The site on this bacterial DUF429 domain-containing protein posed a mixed chemical problem. Its loops displayed aromatic rings and prolines, which offer nonpolar surface, close to arginines, a lysine and aspartates, which are costly to bury without polar partners. All structures and binding effects below were computed, and none was tested experimentally.

Target sequence: MSQLSLLRVAGVDVGGRRKGFHAAVIEGRSLLRGPVPLRSVGSAIEWLLEYRPLLVAVDAPIELGPRACERDLARTICGLYYTPAAVEGPFYEWMRHGLELYAALRHAGLRAVECFPTATWTRLAGPRGSRRRAGWSAAALSRLRVRSVPSRIGQDGRDAIGAAYTAWLHVSGRTESFGSIVVPRR

Starting minibinder, 64 residues: SVVERWRSLDLAEMSPSELFELLREVRRAMVDEGLTDELFEAQDAVIAQLANKDYFDEARRGPR

Predicted starting complex, target first:
């Protein structure tokens, strides 16, 4: 009897303070909840605790840089904004917001891993090339055949589902890691 | 190499499109040359200029 259909996992797409987070819960091959916007770390934790996911995959650096794994990932899968040793100023607000989320997840007893939905989409659908990210990632998500995905979702919601799917692959033993960054296995 | 060149550029006079191309060049150099302090300084300088032009306000949707 397979236990994979009972595994509940979550994914979180991270934005700055204005955008907040987007989160999704997958159980088995079904989107159980979300994607939903969550404006603060506190509301994100409260929402996630309602569903008690086995694992939360977070689309943000889990640690400050420099990180050799980002260079390795960029050589292997796709480019990214490299994480510096200090995350100052308005551009890096989303990285600081992500670090706060990781701390709160740890305090709440929720297990978390770092994911990178762009790398997930690249591994599942091939390089984006010149395609628009929305169309490319939507096609990739459609091919996963996750049940109950709404017909119209924004990019942040799609990336939250991509993060949740990465978590599902991880608990299923079908990922590999570039340092802390969990991606689908080839 | 972008590491030798970027300091001579007048970033404030560059368009957002030109700044993004420079940023791409910096990120490629990080792959090719390593994660050096000079390349992180270049990345931060280009990013700061894009932020000064309010380019990143909408783009902070989590570019990863």
């Amino acid at each position: 009897m397979s236990q994979l259909s009972l595994l509940r996992v979550a994914g979180v797409d991270v934005g700055g303070r204005r955008k907040g987070f987007h989160a999704a819960v997958i159980e088995g091959r079904s989107l159980l909840r979300g994607p939903v916007p969550l404006r603060s770390v506190g509301s994100a934790i409260e929402w996630l605790l309602e569903y008690r996911p086995l694992l939360v995959a977070v689309d943000a650096p889990i640690e400050l840089g420099p990180r050799a794994c980002e260079r390795d990932l960029a050589r292997t899968i796709c480019g990214l904004y490299y994480t510096p040793a200090a995350v100052e100023g308005p551009f890096y607000e989303w990285m600081r917001h992500g670090l706060e989320l990781y701390a709160a997840l740890r305090h709440a007893g929720l297990r978390a891993v770092e994911c990178f939905p762009t790398a997930t989409w690249t591994r599942l659908a091939g390089p984006r090339g010149s395609r628009r990210r929305a169309g490319w990632s939507a096609a990739a998500l459609s091919r996963l055949r996750v049940r109950s995905v709404p017909s119209r979702i924004g990019q942040d919601g799609r990336d939250a589902i991509g993060a949740a799917y990465t978590a599902w692959l991880h608990v299923s033993g079908r990922t590999e890691s570039f340092g802390s960054i969990v991606v689908p296995r080839r | 190499s972008v590491v030798e060149r970027w300091r001579s550029l007048d970033l404030a006079e560059m368009s957002p499109s030109e700044l993004f191309e420079l940023l791409r060049e910096v990120r490629r150099a990080m792959v090719d040359e390593g994660l050096t302090d000079e390349l992180f300084e270049a990345q931060d300088a280009v990013i700061a200029q894009l932020a000064n032009k309010d380019y990143f306000d909408e783009a902070r949707r989590g570019p990863r």

Each step was compared with the baseline, the best design up to that point. The starting design could not be placed reliably on the target.

## Step 1: M30L/P63L

Leucine replaced binder M30 in helix 2 and P63 in the tail, neither of which had assignable contacts. When M30L/P63L was introduced, predicted binding weakened. The placement remained uncertain and offered no explanation, and the pair was dropped.

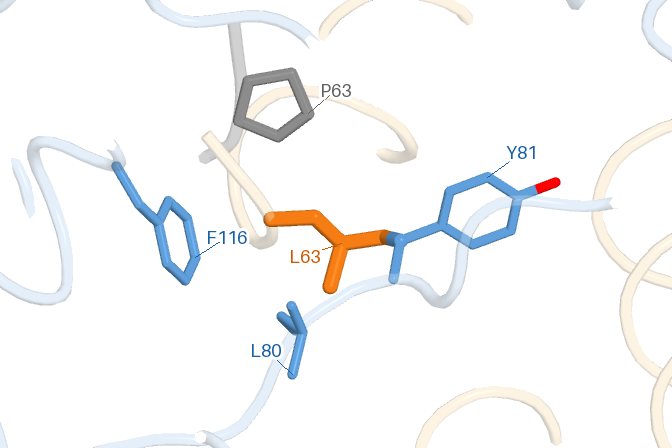
P63L near target L80, Y81 and F116, with the old binder laid onto the new pose, the old side chain gray, the new one orange and target residues blue. Here and below, any dashes link polar atoms that lie close in one sampled model; the description keeps to bonds found in a majority of the models.

## Step 2: M30R/F56L

Binder M30 took a positive charge and F56 in helix 4 lost its ring; their original partners were unknown. Checked in silico, the pair looked like a downgrade. There was still no dependable interface to interpret, and the baseline stood.

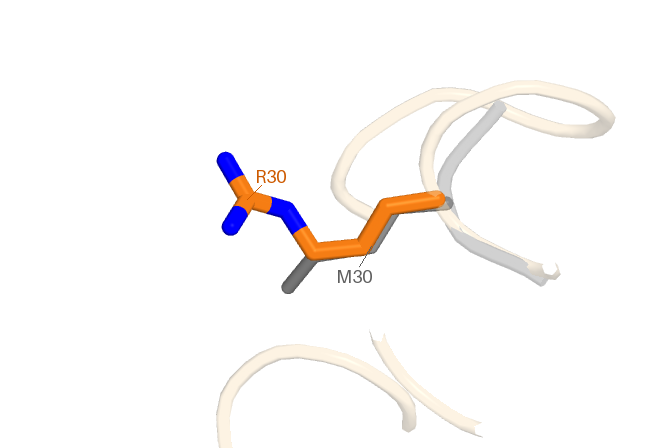
M30R, with the old binder laid onto the new pose and no target residue near enough to draw.

## Step 3: V31A

Binder V31 in helix 2, also without known partners, was trimmed to alanine. For this variant, the computed strength of binding shrank. The unresolved pose left the cause open, and valine stayed.

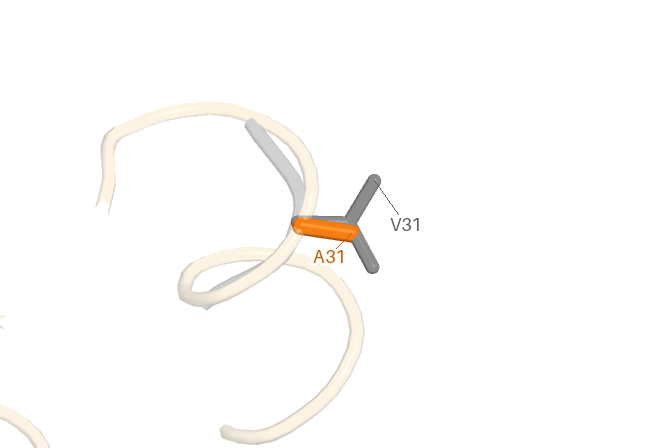
V31A, with the old binder overlaid on the new pose and no target residue within drawing range.

## Step 4: F56E/R61V

Two helix 4 residues with undefined contacts were changed, F56 to an acid and R61 to a small hydrophobe. Binding was predicted to be comparable. The binder again found no settled position, and neither change was kept.

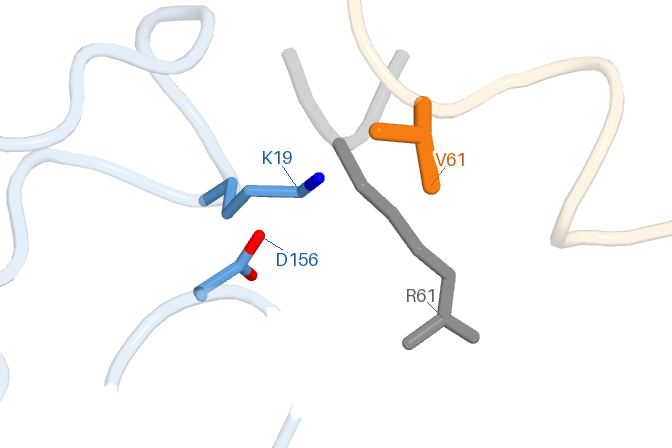
R61V with target K19 and D156.

## Step 5: L35K/R64E

Binder L35, in the loop between helices 2 and 3, became lysine, and the charge of terminal R64 was reversed. Neither had an established partner. The computed verdict was a probable impairment. Without a trustworthy pose it could not be traced to any contact, and the starting design remained the baseline.

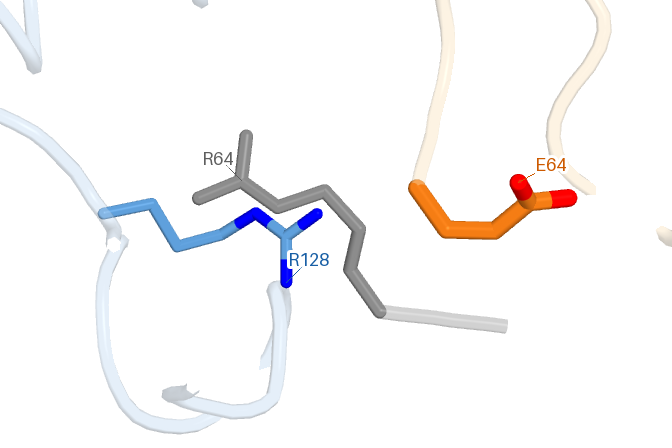
R64E near target R128, with the old binder laid onto the new pose.

## Step 6: I47A

Binder I47 in helix 3, whose contacts were unknown, was cut back to a methyl group. With I47A introduced, predicted binding improved greatly. A defined pose emerged, with A47 resting against target F91. The branched isoleucine had probably kept the helix from approaching this aromatic surface. I47A entered the baseline.

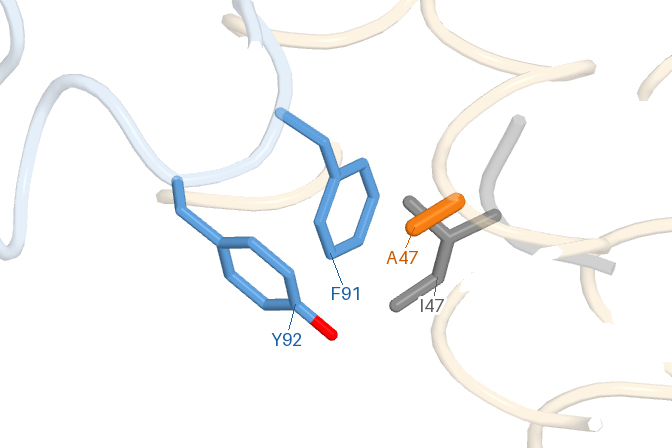
I47A with target F91 and Y92.

## Step 7: A51H

One turn along helix 3, binder A51 lay against target P90. In silico, A51H looked like a large downgrade. H51 still met target P90, but binder L50 lost contact with target F91, suggesting that the larger ring disturbed the neighboring packing in this background. The baseline was unchanged.

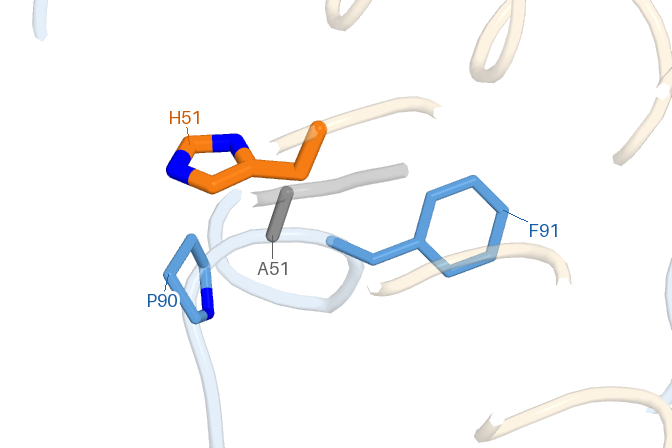
A51H with target P90 and F91.

## Step 8: A47D

Binder A47, which sat against target F91, became aspartate. The modeled strength of binding shrank sharply. D47 hydrogen-bonded to target Y81 and Y92, and binder R60 gained a salt bridge to target D59. However, binder Q43, L50 and A51 lost their respective contacts with target Y92, F91 and P90. The new bonds probably could not repay both those losses and the cost of stripping water from a carboxylate among aromatic rings. Alanine stayed.

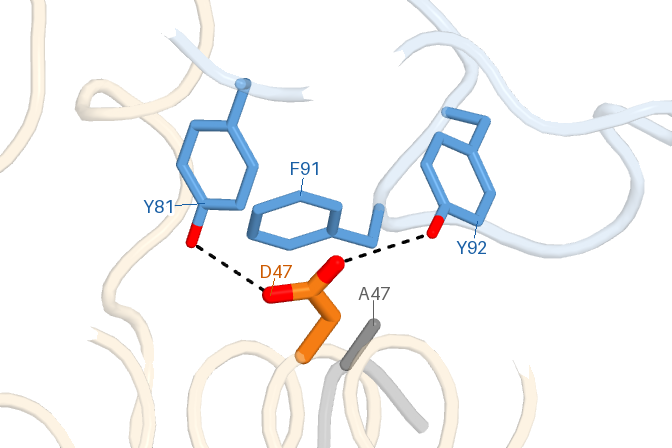
A47D with target Y81, F91 and Y92.

## Step 9: L35I/Q43F

Binder L35 nestled among target P66, R67, R71 and Y82, while Q43 in helix 3 hydrogen-bonded to target Y92 and the Y82 backbone. With L35I/Q43F, binding was expected to be far poorer. The defined pose disappeared. Phenylalanine cannot make glutamine's side-chain hydrogen bonds, and isoleucine branches differently from leucine, so either change could have been responsible. Both were discarded.

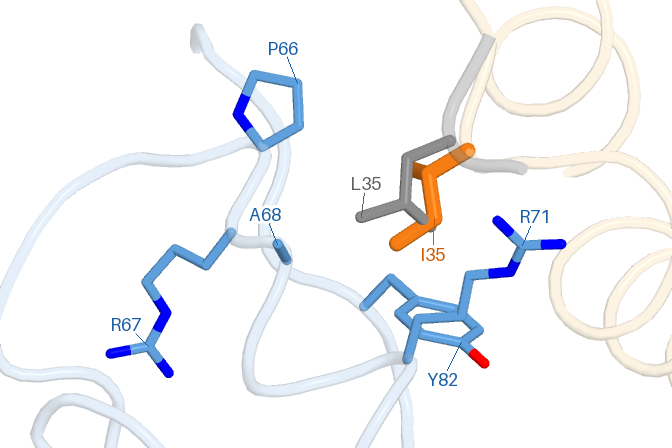
L35I with target P66, R67, A68, R71 and Y82.

## Step 10: L35V

Binder L35 alone was shortened, within the same cluster of target P66, R67, R71 and Y82. The calculation indicated a probable impairment, and a large one. V35 reached only target R71 and Y82, the pose shifted, and binder Q43 lost its bond to target Y92. New contacts elsewhere did not compensate. Leucine's reach appeared to help seat this loop, and it was retained.

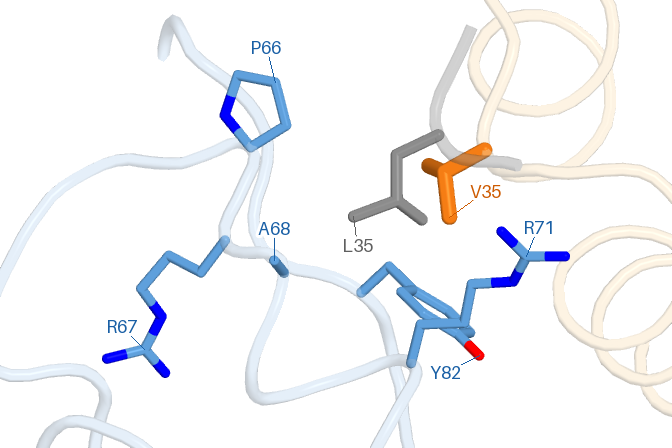
L35V with target P66, R67, A68, R71 and Y82.

## Step 11: E33I

Binder E33 in helix 2 only grazed target R71. When E33I was introduced, predicted binding was essentially unchanged. Isoleucine made equally little contact, so the position seemed too peripheral for its charge to matter. The change was not kept.

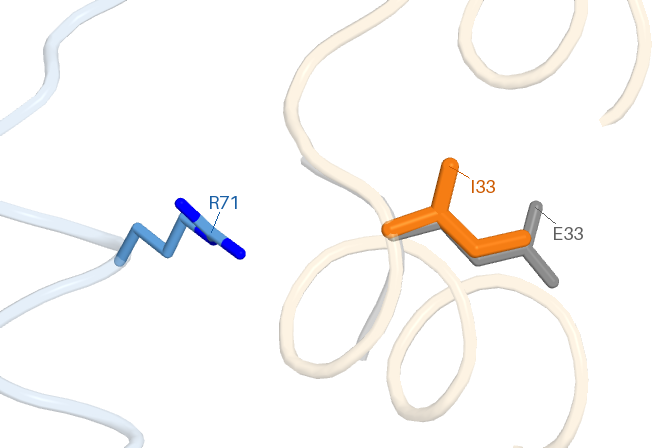
E33I with target R71.

## Step 12: F56G/R64D

Binder F56 leaned on target R18 and P90, and R64 just brushed target G79. Checked in silico, F56G/R64D looked like an upgrade. The new residues made only marginal contact, G56 with target F91 and D64 with target R128. Elsewhere, the binder's V31 backbone gained a hydrogen bond to target R75, and binder Q43 settled against target Y81 and Y82 while losing its bond to Y92. Removing the ring may have let the binder reseat, or an acidic tail may have suited the nearby arginine. The effects were not separated, and both changes joined the baseline.

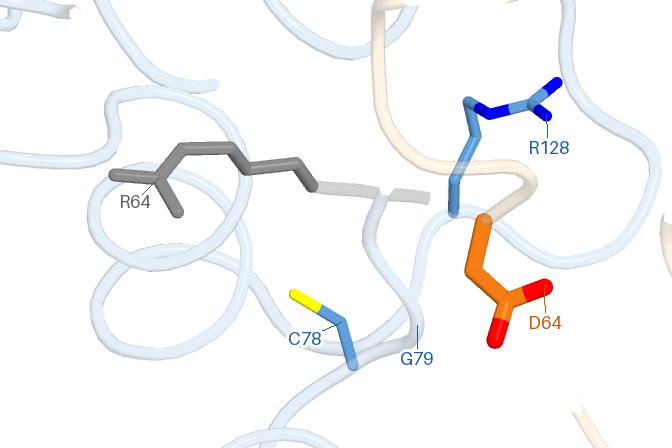
R64D near target C78, G79 and R128, with the old binder laid onto the new pose.

## Step 13: M30L/A59D

Binder M30 touched target Y82 and bonded through its backbone to target R71, while A59 in helix 4 lay on target F91. For M30L/A59D, computed binding strength fell steeply. L30 preserved the methionine's contacts, but the pose moved. Binder D59 formed a salt bridge with target K19 while sitting close to target D13 and D156. Repulsion among the acids was a plausible cause, though M30L could not be excluded. The pair was dropped.

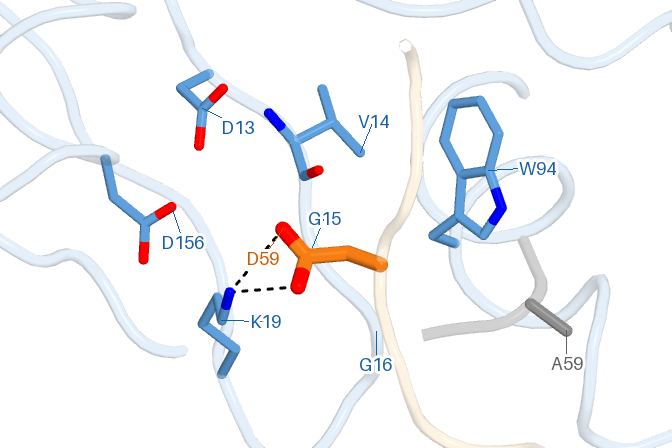
A59D near target D13, K19, W94 and D156, with the old binder laid onto the new pose.

## Step 14: D32W/F40L

Binder D32 in helix 2 scarcely reached target R71, whereas F40 in helix 3 covered target P66, Y82, T83 and P84. With D32W/F40L, binding was predicted to be much poorer. The binder could no longer be placed with confidence. Loss of the broad phenyl face, the added tryptophan bulk, or both may have unseated it. The baseline stood.

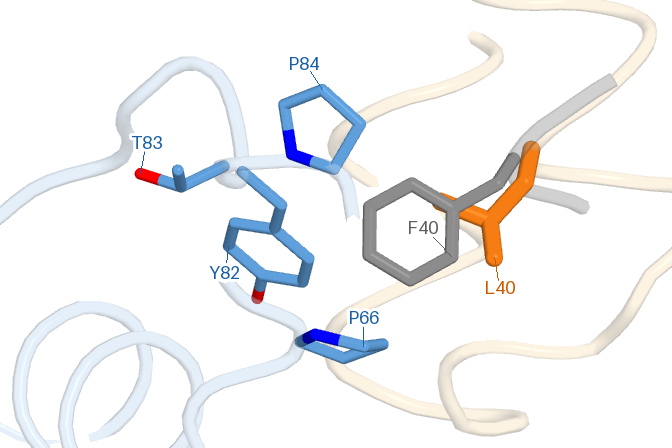
F40L with target P66, Y82, T83 and P84.

## Step 15: A51H/R61Y

Binder A51 now only skimmed target F91. Binder R61 touched target R133 and Q155 and formed salt bridges with target D156 and D159, but lay near the like-charged target K19. A51H/R61Y was computed as a probable improvement.

H51 lay against both target P90 and F91, and Y61 hydrogen-bonded to target D13 while resting on R133. Binder R60 escaped its proximity to target K19 and paired with target D59. Reduced crowding of positive charge may have helped. Histidine had fared badly alone in step 7, so either the altered baseline accommodated it or R61Y offset its cost. Both changes were carried forward.

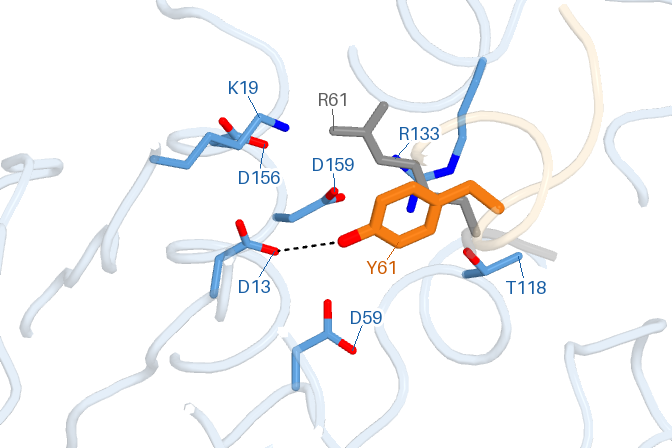
R61Y with target D13, K19, D59, R133, D156 and D159.

## Step 16: G56D

Binder G56 made only glancing contact with target F91. When aspartate was introduced, modeled binding stayed about the same. D56 was just as marginal, suggesting that this position needed no particular side-chain contact. Glycine remained.

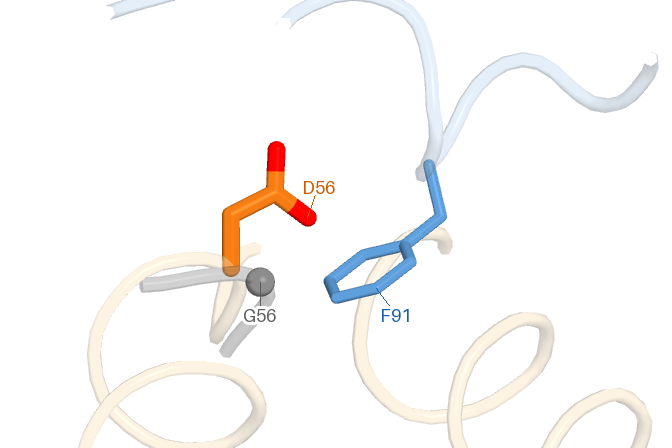
G56D with target F91.

## Step 17: R27I

Binder R27 in helix 2 lay along target L80 and Y82 and hydrogen-bonded to the L80 backbone. In silico, R27I looked like a wash. I27 kept only target Y82. Binder V31 and R60 lost polar links to target R75 and D59, while binder L23 and V31 gained packing with target Y81 and A74. These shifts may have roughly cancelled, and arginine stayed.

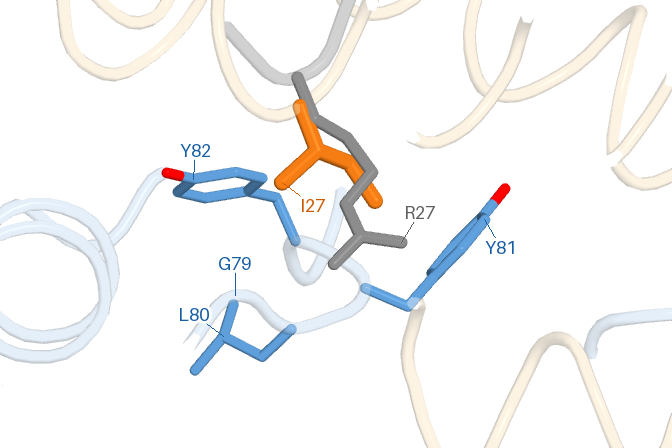
R27I with target G79, L80, Y81 and Y82.

## Step 18: F40M

Binder F40, spanning target P66, Y82, T83 and P84, became methionine. The predicted strength of binding persisted. M40 held those partners except T83, although binder R27 lost target Y82 and binder Y61 lost its bond to target D13. A long, flexible hydrophobe apparently could stand in for the ring. The baseline was kept.

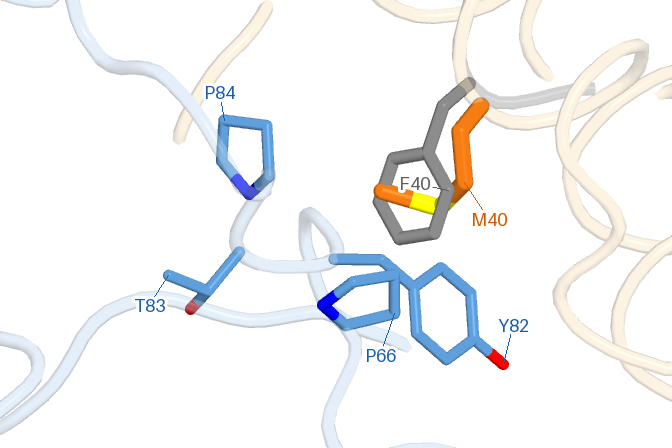
F40M with target P66, Y82, T83 and P84.

## What the predictions favored

The best design came from step 15 and carried I47A/A51H/F56G/R61Y/R64D. It had a confidently modeled interface and far better predicted binding than the start.

Final sequence: SVVERWRSLDLAEMSPSELFELLREVRRAMVDEGLTDELFEAQDAVAAQLHNKDYGDEARYGPD

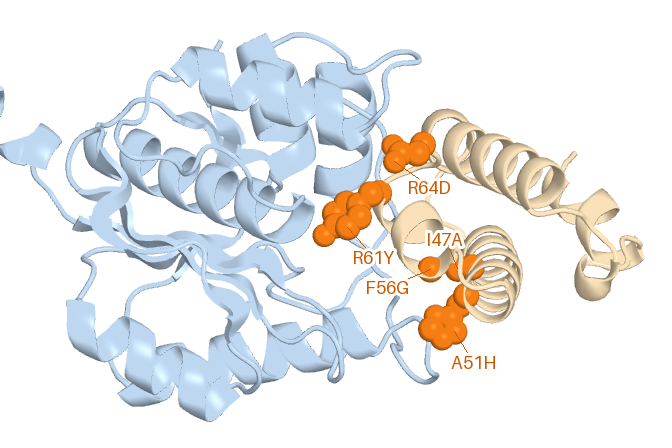
The final complex, with the target pale blue, the binder pale orange and side chains that differ from the start as orange spheres.

The predictions most clearly favored a small nonpolar residue at binder position 47, against target Y81 and F91, and leucine at 35, against target P66, R71 and Y82. Position 40 accepted phenylalanine or methionine over target P66, Y82 and P84. Around this core, binder M30 and V31 supplied packing and backbone bonds near target R71, Q43 bonded to the target Y82 backbone, and D44 bonded to target Y92.

Toward the C terminus, the favored design matched polar partners: binder D57 with target K19, binder R60 with target D59, binder Y61 with target D13, and binder D64 with target R128. None of these was tested alone, and H51, on target P90 and F91, was favored only in combination. Positions 27 and 33 tolerated isoleucine, and 56 accepted glycine or aspartate.

The predictions argued against bulk or an acid at 47 and against shortening 31 or 35. Paired changes also cast doubt, less directly, on replacing M30, removing the amide at 43, or placing an acid at binder position 59 beside target D13 and D156.